The target was a DUF3630 family protein from Pseudomonadota.

Target sequence: MEPYSFDKRVENLIKSYFADNKNVSYNIDAENINIHLIEVNNVDCASLDVQKIDGYFKIYFWDGYSQSEVIEVNSEKDAAKTIKRFLKKLVKILNR

Starting minibinder sequence: QRPRLNPKDRAWLIGWLLRHIPRAILKIRILRRRGGSPEDRRRIAHAEKRLRSLIAELVEVLAEAQ

Backbone model:
Amino acid sequence: MEPYSFDKRVENLIKSYFADNKNVSYNIDAENINIHLIEVNNVDCASLDVQKIDGYFKIYFWDGYSQSEVIEVNSEKDAAKTIKRFLKKLVKILNR
Amino acid sequence: QRPRLNPKDRAWLIGWLLRHIPRAILKIRILRRRGGSPEDRRRIAHAEKRLRSLIAELVEVLAEAQ
């Protein structure tokens, strides 16, 4: 996996949607991408977690309220697309 | 039911579940202490459903292990 191309693309997506928002925290490392919201009165906040396995990705989404999804994809292109879809959901949750 | 996982992916998922289950439990405890408004009761119901789902997932993942 090339952190420069994929991880930079994902980080740019995160910054595009959230910029310097203090209610969003994220970490990107060689094995994982972890994003979570900081929500008032919710200790089980919305989150997006990605496990990277040599071009194969497991993506875990939790909306902080009632719905979760687990998506498996086998390319960086599909992973970025799926991550973008879930980032949009997190924006919606954050702005409520 | 999700597809079988290799041992590395299973260990990661177990770790993830063990991190999130306590959060769901804590959320239920906090909501129950606040009393019984209709909204708090709805939030408790959702949190209990999530906890049951997380536990069911953990049991399933452990059952897949050899």

All structures and effects on binding described here were predicted by computation, and none was measured experimentally.

The first trial made two mutations in the binder's first helix, Ala24→His and Leu26→Phe. Ala24 had only grazed the target's Asp44, while Leu26 had rested against its loop residue Val43. The calculation disfavored the pair, so the starting design remained the template, the best design so far on which each trial was built. The variant could not be placed reliably on the target. Either larger side chain may have crowded the loop.

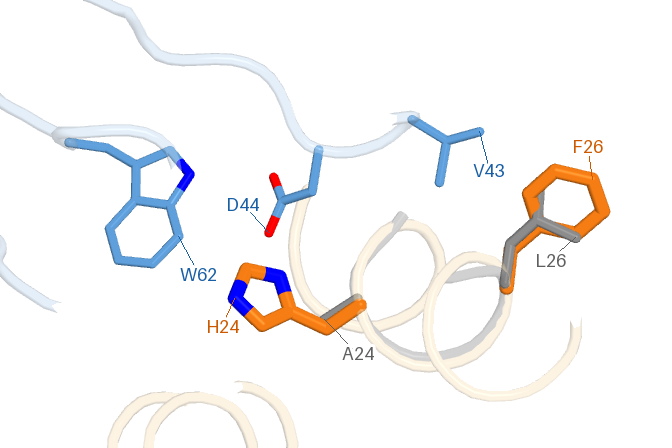
Ala24→His and Leu26→Phe overlaid on the template's pose, with old side chains in gray, new ones in orange and target residues Val43, Asp44 and Trp62 in blue. In every panel, a dashed line is a polar contact in that particular model; some don't hold up in repeat predictions, and the text doesn't count them.

The second trial, Asn6→Ser, altered a binder loop residue that had no lasting contact with the target. Predicted binding was essentially unchanged, and the template stood. Serine found no steady partner either, which probably explains why the exchange mattered so little.

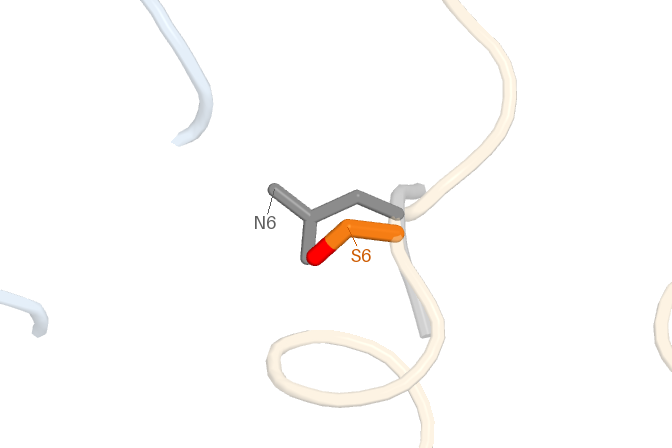
Asn6→Ser, with the template overlaid on the variant's pose and no target residue near enough to draw.

The third trial combined Leu13→Tyr in the first helix with Arg50→Leu in the second. Leu13 had lain against the target's Tyr60, and Arg50 had formed a salt bridge with target Asp44 while leaning on target Trp62. The result was a poorer predicted binder, with no well-defined binding mode, and it was discarded. Loss of the charge pair is a plausible cause, although the bulkier residue at position 13 may have contributed.

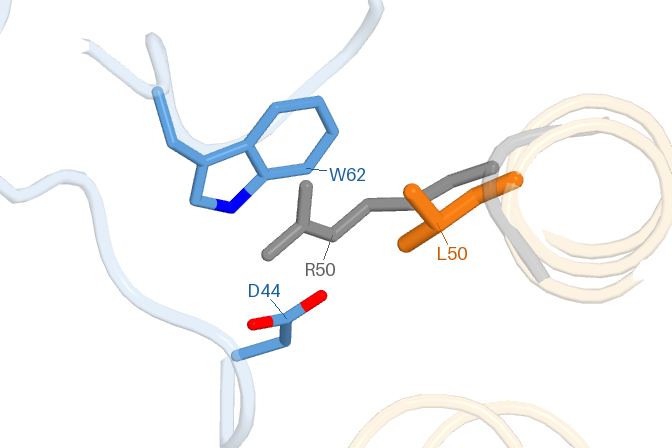
Arg50→Leu overlaid on the template's pose, beside target Asp44 and Trp62.

In the fourth trial the mutation was Lys27→Arg, in the first helix. The lysine had touched the target's Val43 and Asp44 and hydrogen-bonded to its Asn42 and the backbone of its Gly64. The calculation was indifferent, and lysine stayed. Arginine kept the bond to Asn42 and lay against Asn42 and Asp44, but gave up Val43 and Gly64, apparently an even trade between two long cations.

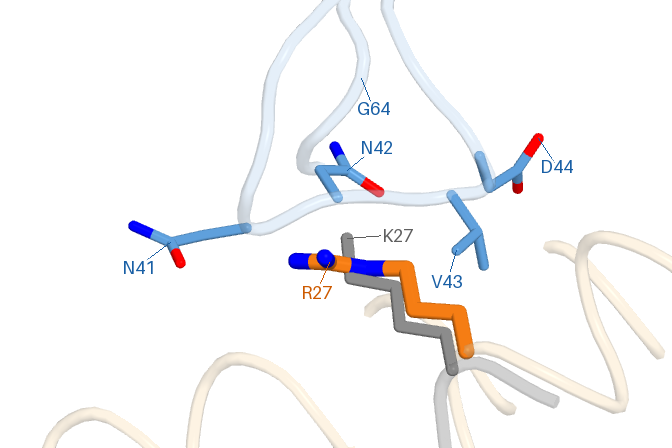
Lys27→Arg among target residues Asn41, Asn42, Val43, Asp44 and Gly64.

The fifth trial, Arg50→Trp, replaced the binder's partner for target Asp44 and Trp62 with a large aromatic residue. It was disfavored by the calculation and dropped. No dependable arrangement of the complex emerged. An indole offers ample surface but no positive charge, so the result suggested that bulk could not stand in for the salt bridge.

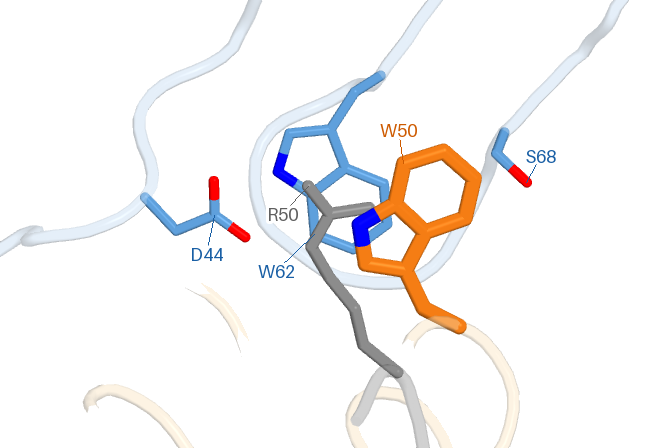
Arg50→Trp with target Asp44, Trp62 and Ser68.

The sixth trial paired Arg2→His, in the binder's N-terminal loop, with Ile25→Glu in the first helix. Neither original residue had engaged the target consistently. This variant was a better predicted binder and became the template. His2 lay against the target's Glu72 and hydrogen-bonded to it, whereas Glu25 made no steady contact. The new bond may have helped, as may a more polar helix surface at position 25, but the two effects could not be separated.

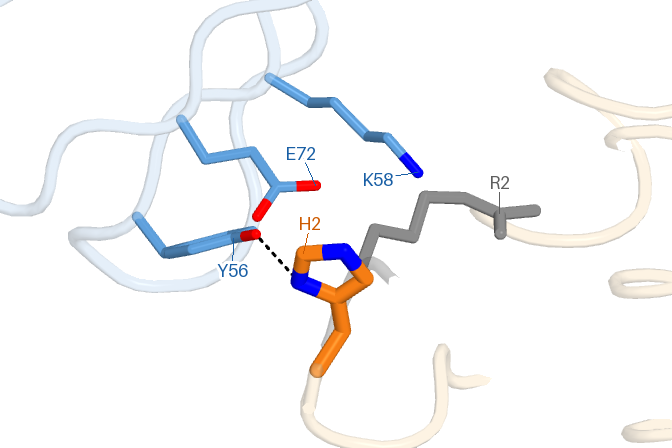
Arg2→His near target Tyr56, Lys58 and Glu72, with the earlier binder overlaid on the variant's pose.

In the seventh trial, Arg50→Asp reversed the charge of the residue that still paired with target Asp44 and touched target Trp62. The calculation disfavored it, and arginine was retained. The model gave no trustworthy placement, but a short carboxylate would be expected to repel Asp44. Every replacement tried here had removed the positive charge, the simplest common explanation for their outcomes.

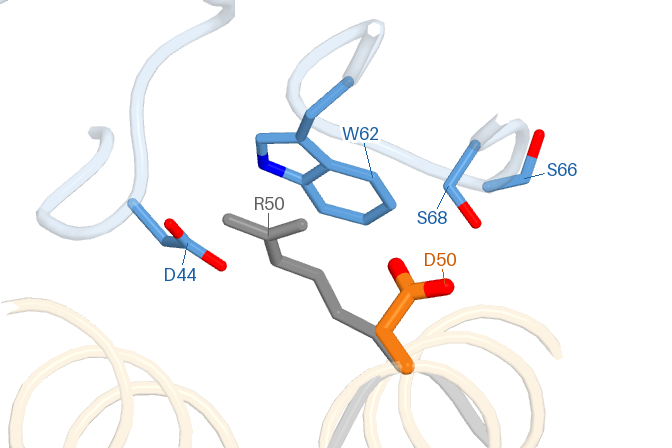
Arg50→Asp overlaid on the template's pose, with target Asp44, Trp62, Ser66 and Ser68.

The eighth trial, Ile30→Val, took one carbon from a first-helix side chain that had nestled against the target's Val43. The variant proved a poorer predicted binder and was set aside. Its position on the target was uncertain. Isoleucine's extra reach may have been needed to complete this small hydrophobic contact.

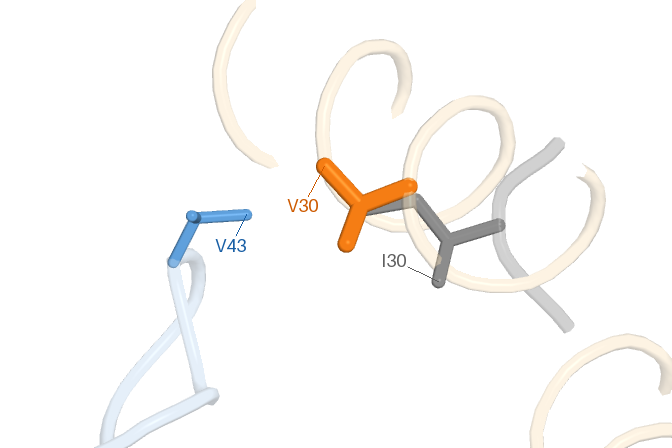
Ile30→Val opposite target Val43.

The ninth trial introduced Glu57→Leu in the second helix. In the template, the glutamate had made a salt bridge with the target's Lys58 and a hydrogen bond with its Tyr60, both on a strand. The calculation strongly favored the mutation, and it was carried forward. Leucine merely brushed Tyr60, so new contacts did not explain so large a gain. Perhaps the carboxylate had cost more to strip of water than its interactions repaid, or perhaps leucine steadied the binder's helices.

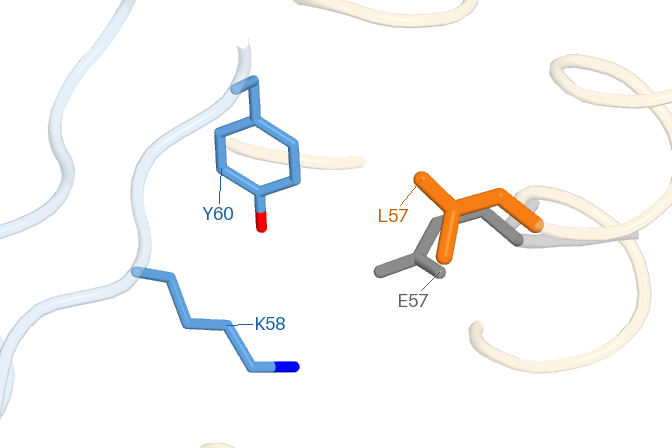
Glu57→Leu beside target Lys58 and Tyr60.

The tenth trial, Leu13→Gln, put an amide where leucine had met the ring of target Tyr60. A better predicted binder resulted, and it took over as the template. Gln13 lay along the target's Gln51 and hydrogen-bonded to it. In addition, binder Asp9 gained contact with target Ile53, and binder Trp12 with Tyr60. Glutamine thus seems to have added a polar interaction while a neighbor covered the aromatic surface.

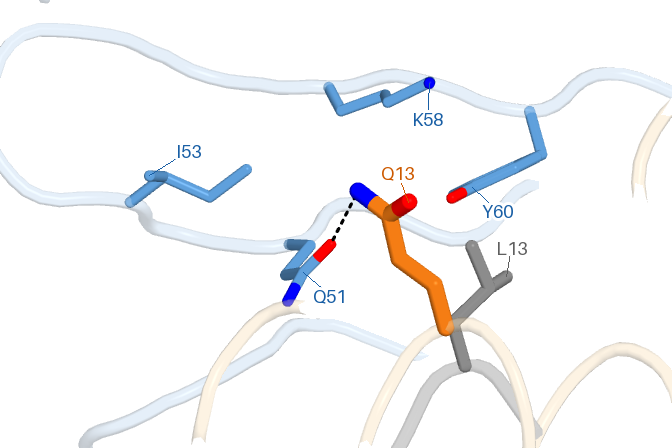
Leu13→Gln with target Gln51, Ile53, Lys58 and Tyr60.

The eleventh trial joined Trp16→His in the first helix to Arg43→Tyr in the second. Trp16 had spanned the target's Asp49 and Tyr60, with a hydrogen bond to Asp49, and Arg43 had rested on the target's loop residue Tyr65. The pair was neither favored nor disfavored by the calculation and was not adopted. Both new residues touched the same partners as before, although His16 lacked the hydrogen bond. Either both mutations were tolerated or their effects canceled.

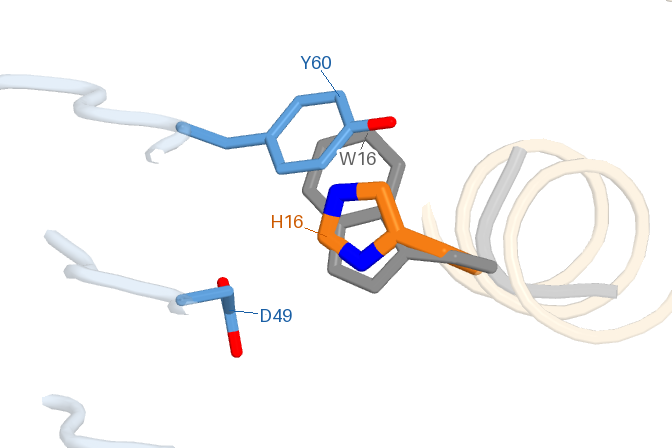
Trp16→His with target Asp49 and Tyr60.

In the twelfth trial the mutations were His2→Asn and Leu26→Ile. His2 by now had no persistent target contact, while Leu26 still adjoined target Val43. This was a far poorer predicted binder, and the template was kept. Asn2 skimmed target Glu72 and Ile26 still reached Val43, but the binder's Lys27 lost its contact with that valine. A β-branched residue may have disturbed the helix locally, though these modest changes neither accounted for the size of the loss nor showed which mutation caused it.

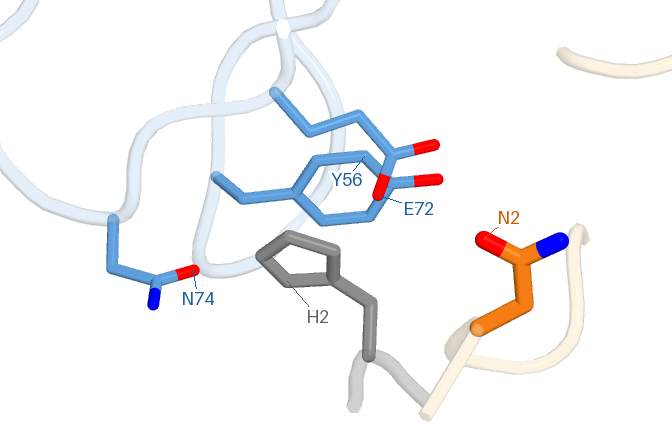
His2→Asn near target Tyr56, Glu72 and Asn74.

The thirteenth trial, Leu57→Glu, restored the starting residue where leucine now made only glancing contact with target Val70. It was strongly disfavored by the calculation, and leucine remained. The salt bridge to target Lys58 returned and binder Lys27 regained target Asp44, but binder Gln13 parted from target Gln51. The charge pair evidently did not repay its costs, which may have included displacing that interaction.

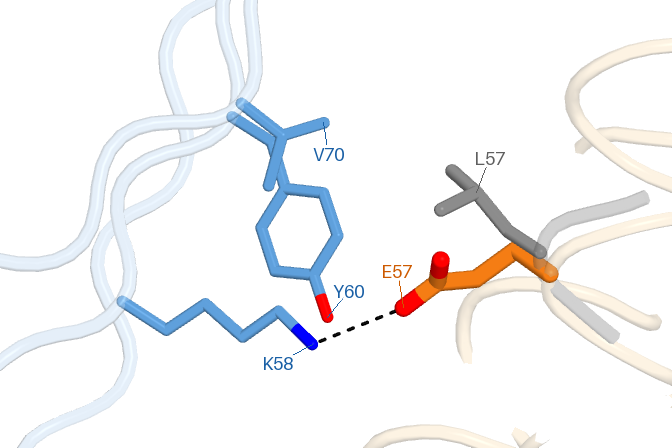
Leu57→Glu with target Lys58, Tyr60 and Val70.

The fourteenth trial made Lys27→Arg together with Ala47→Ser in the second helix. Lys27 had been touching the target's Val43 and hydrogen-bonding to its Asn42 and Gly64 backbone, while Ala47 had no regular partner. The calculation favored the combination, and both mutations entered the template. Arg27 hydrogen-bonded to target Asn42 and the backbone of target Asn41, and lay against Asn42 and target Asp44. Binder Arg50 also settled against Asp44, whereas Ser47 made no steady contact. A guanidinium group, with its several donors, should suit this oxygen-rich loop. Yet arginine alone had been neutral in the fourth trial, so the gain may have depended on Ser47 or on the mutations adopted in between.

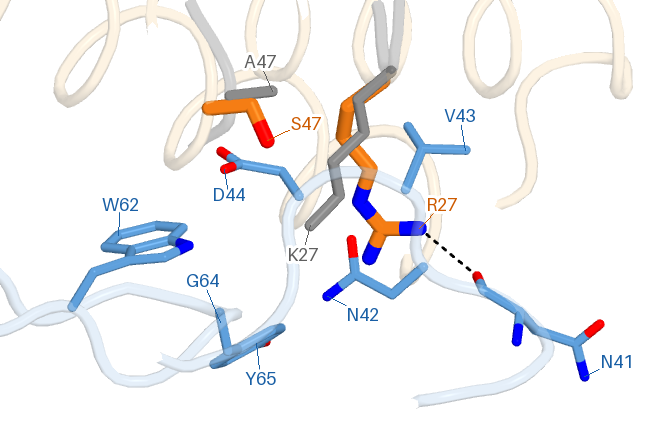
Lys27→Arg and Ala47→Ser with target residues including Asn41, Asn42, Asp44, Trp62 and Tyr65.

The fifteenth trial coupled Leu26→Lys with Arg42→Phe in the second helix. Leu26 had sat against target Val43, and Arg42 had made only faint contact with target Tyr65. The outcome was a poorer predicted binder, which was not retained. Lys26 still met Val43, and binder Lys8 gained contact with target Glu31. Phe42 spread over the target's Tyr65 and Ser66, while binder His46 lost its hold on Tyr65. Competition for that ring, or a charge placed beside the nonpolar valine, could have been responsible.

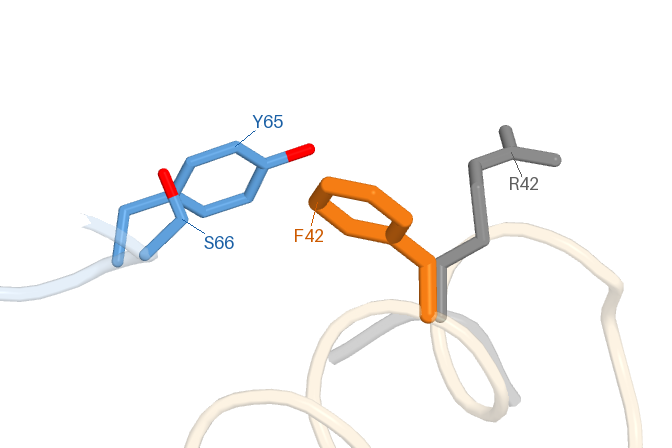
Arg42→Phe beside target Tyr65 and Ser66.

The sixteenth trial applied Leu57→Glu to the template that now carried Arg27 and Ser47, in which the leucine still just reached target Val70. The variant was a much poorer predicted binder and was rejected. Glu57 again paired with target Lys58, and binder Gln13 again left target Gln51, this time hydrogen-bonding to target Tyr60. The repetition supported a link between binder positions 13 and 57. That could not be the whole explanation, since leucine had been favored before Gln13 was present.

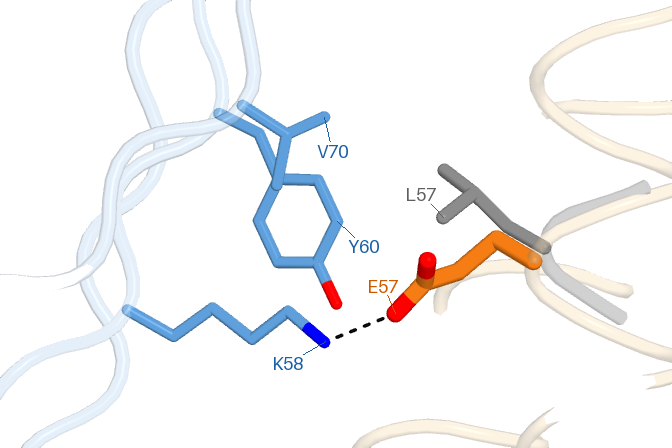
Leu57→Glu near target residues Lys58, Tyr60 and Val70.

In the seventeenth trial, Arg43→Tyr was made alone, replacing the arginine that lay on target Tyr65. The calculation disfavored it, leaving the template as it was. Tyrosine touched the same ring, so the contacts offered no explanation. A flexible cation may have suited that ring better than a second aromatic group did.

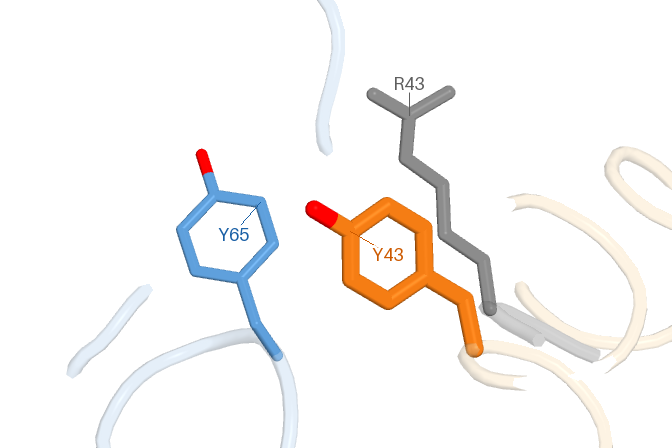
Arg43→Tyr opposite target Tyr65.

The eighteenth trial applied Trp16→His and Arg43→Tyr to the same template, where Trp16 engaged target Asp49 and Tyr60 and Arg43 met target Tyr65. Predicted binding stayed about level, and neither mutation was kept. Both positions held their partners, though the hydrogen bond to Asp49 disappeared. Binder Lys8 gained contact with target Glu31, and binder Arg50 fitted less closely against target Asp44. Comparison with the preceding trial suggested that His16 offset the cost of Tyr43, for reasons the contacts left unclear.

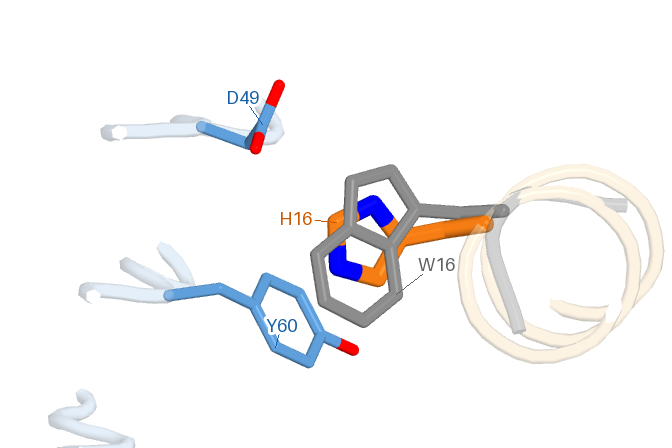
Trp16→His beside target residues Asp49 and Tyr60.

The best design overall was therefore the template from the fourteenth trial, carrying Arg2→His, Leu13→Gln, Ile25→Glu, Lys27→Arg, Ala47→Ser and Glu57→Leu. It was a far better predicted binder than the starting design, and its interface was modeled with confidence.

Final sequence: QHPRLNPKDRAWQIGWLLRHIPRAELRIRILRRRGGSPEDRRRIAHSEKRLRSLIALLVEVLAEAQ

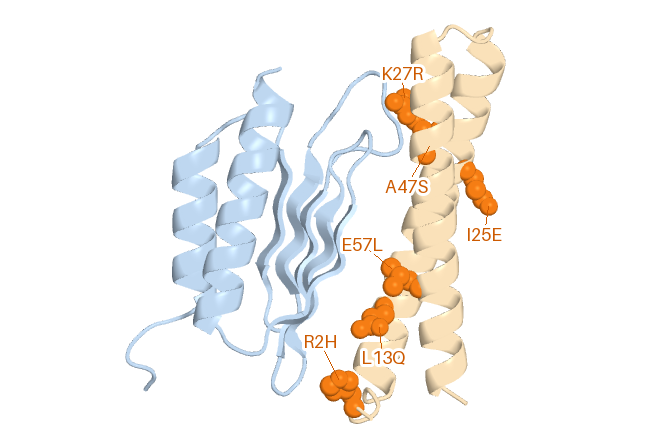
The whole final complex, with the target in pale blue, the binder in pale orange and side chains that differ from the start as orange spheres.

Taken together, the predictions favored a binder that engaged both the target's loops and its strands. At the target loop from Asn41 to Asp44, they favored long cations: arginine at binder position 50, pairing with Asp44 and resting on target Trp62, and arginine or lysine at position 27, with binder Arg23 also touching Asp44. Beside them, the aliphatic Leu26 and Ile30 of the binder covered target Val43. The target's Tyr65 was held by binder Arg43 and His46 and by a hydrogen bond from binder Glu39.

Over the strands, the predictions favored glutamine at binder position 13, bonded to target Gln51, with rings at positions 12 and 16 covering target Tyr60. Tryptophan at 16 also bonded to target Asp49, although histidine was tolerated in company with binder Tyr43. Near the binder's N-terminus, Leu5 and Asp9 met target Ile53, and Lys8 paired with target Glu31.

The clearest predicted preference was for leucine over glutamate at binder position 57, despite the salt bridge that glutamate offered. The calculations also argued against removing the positive charge at position 50, shortening Ile30 or introducing Tyr43 alone. Every variant that replaced Leu26 was disfavored as well, although each carried a second mutation that may have shared the responsibility.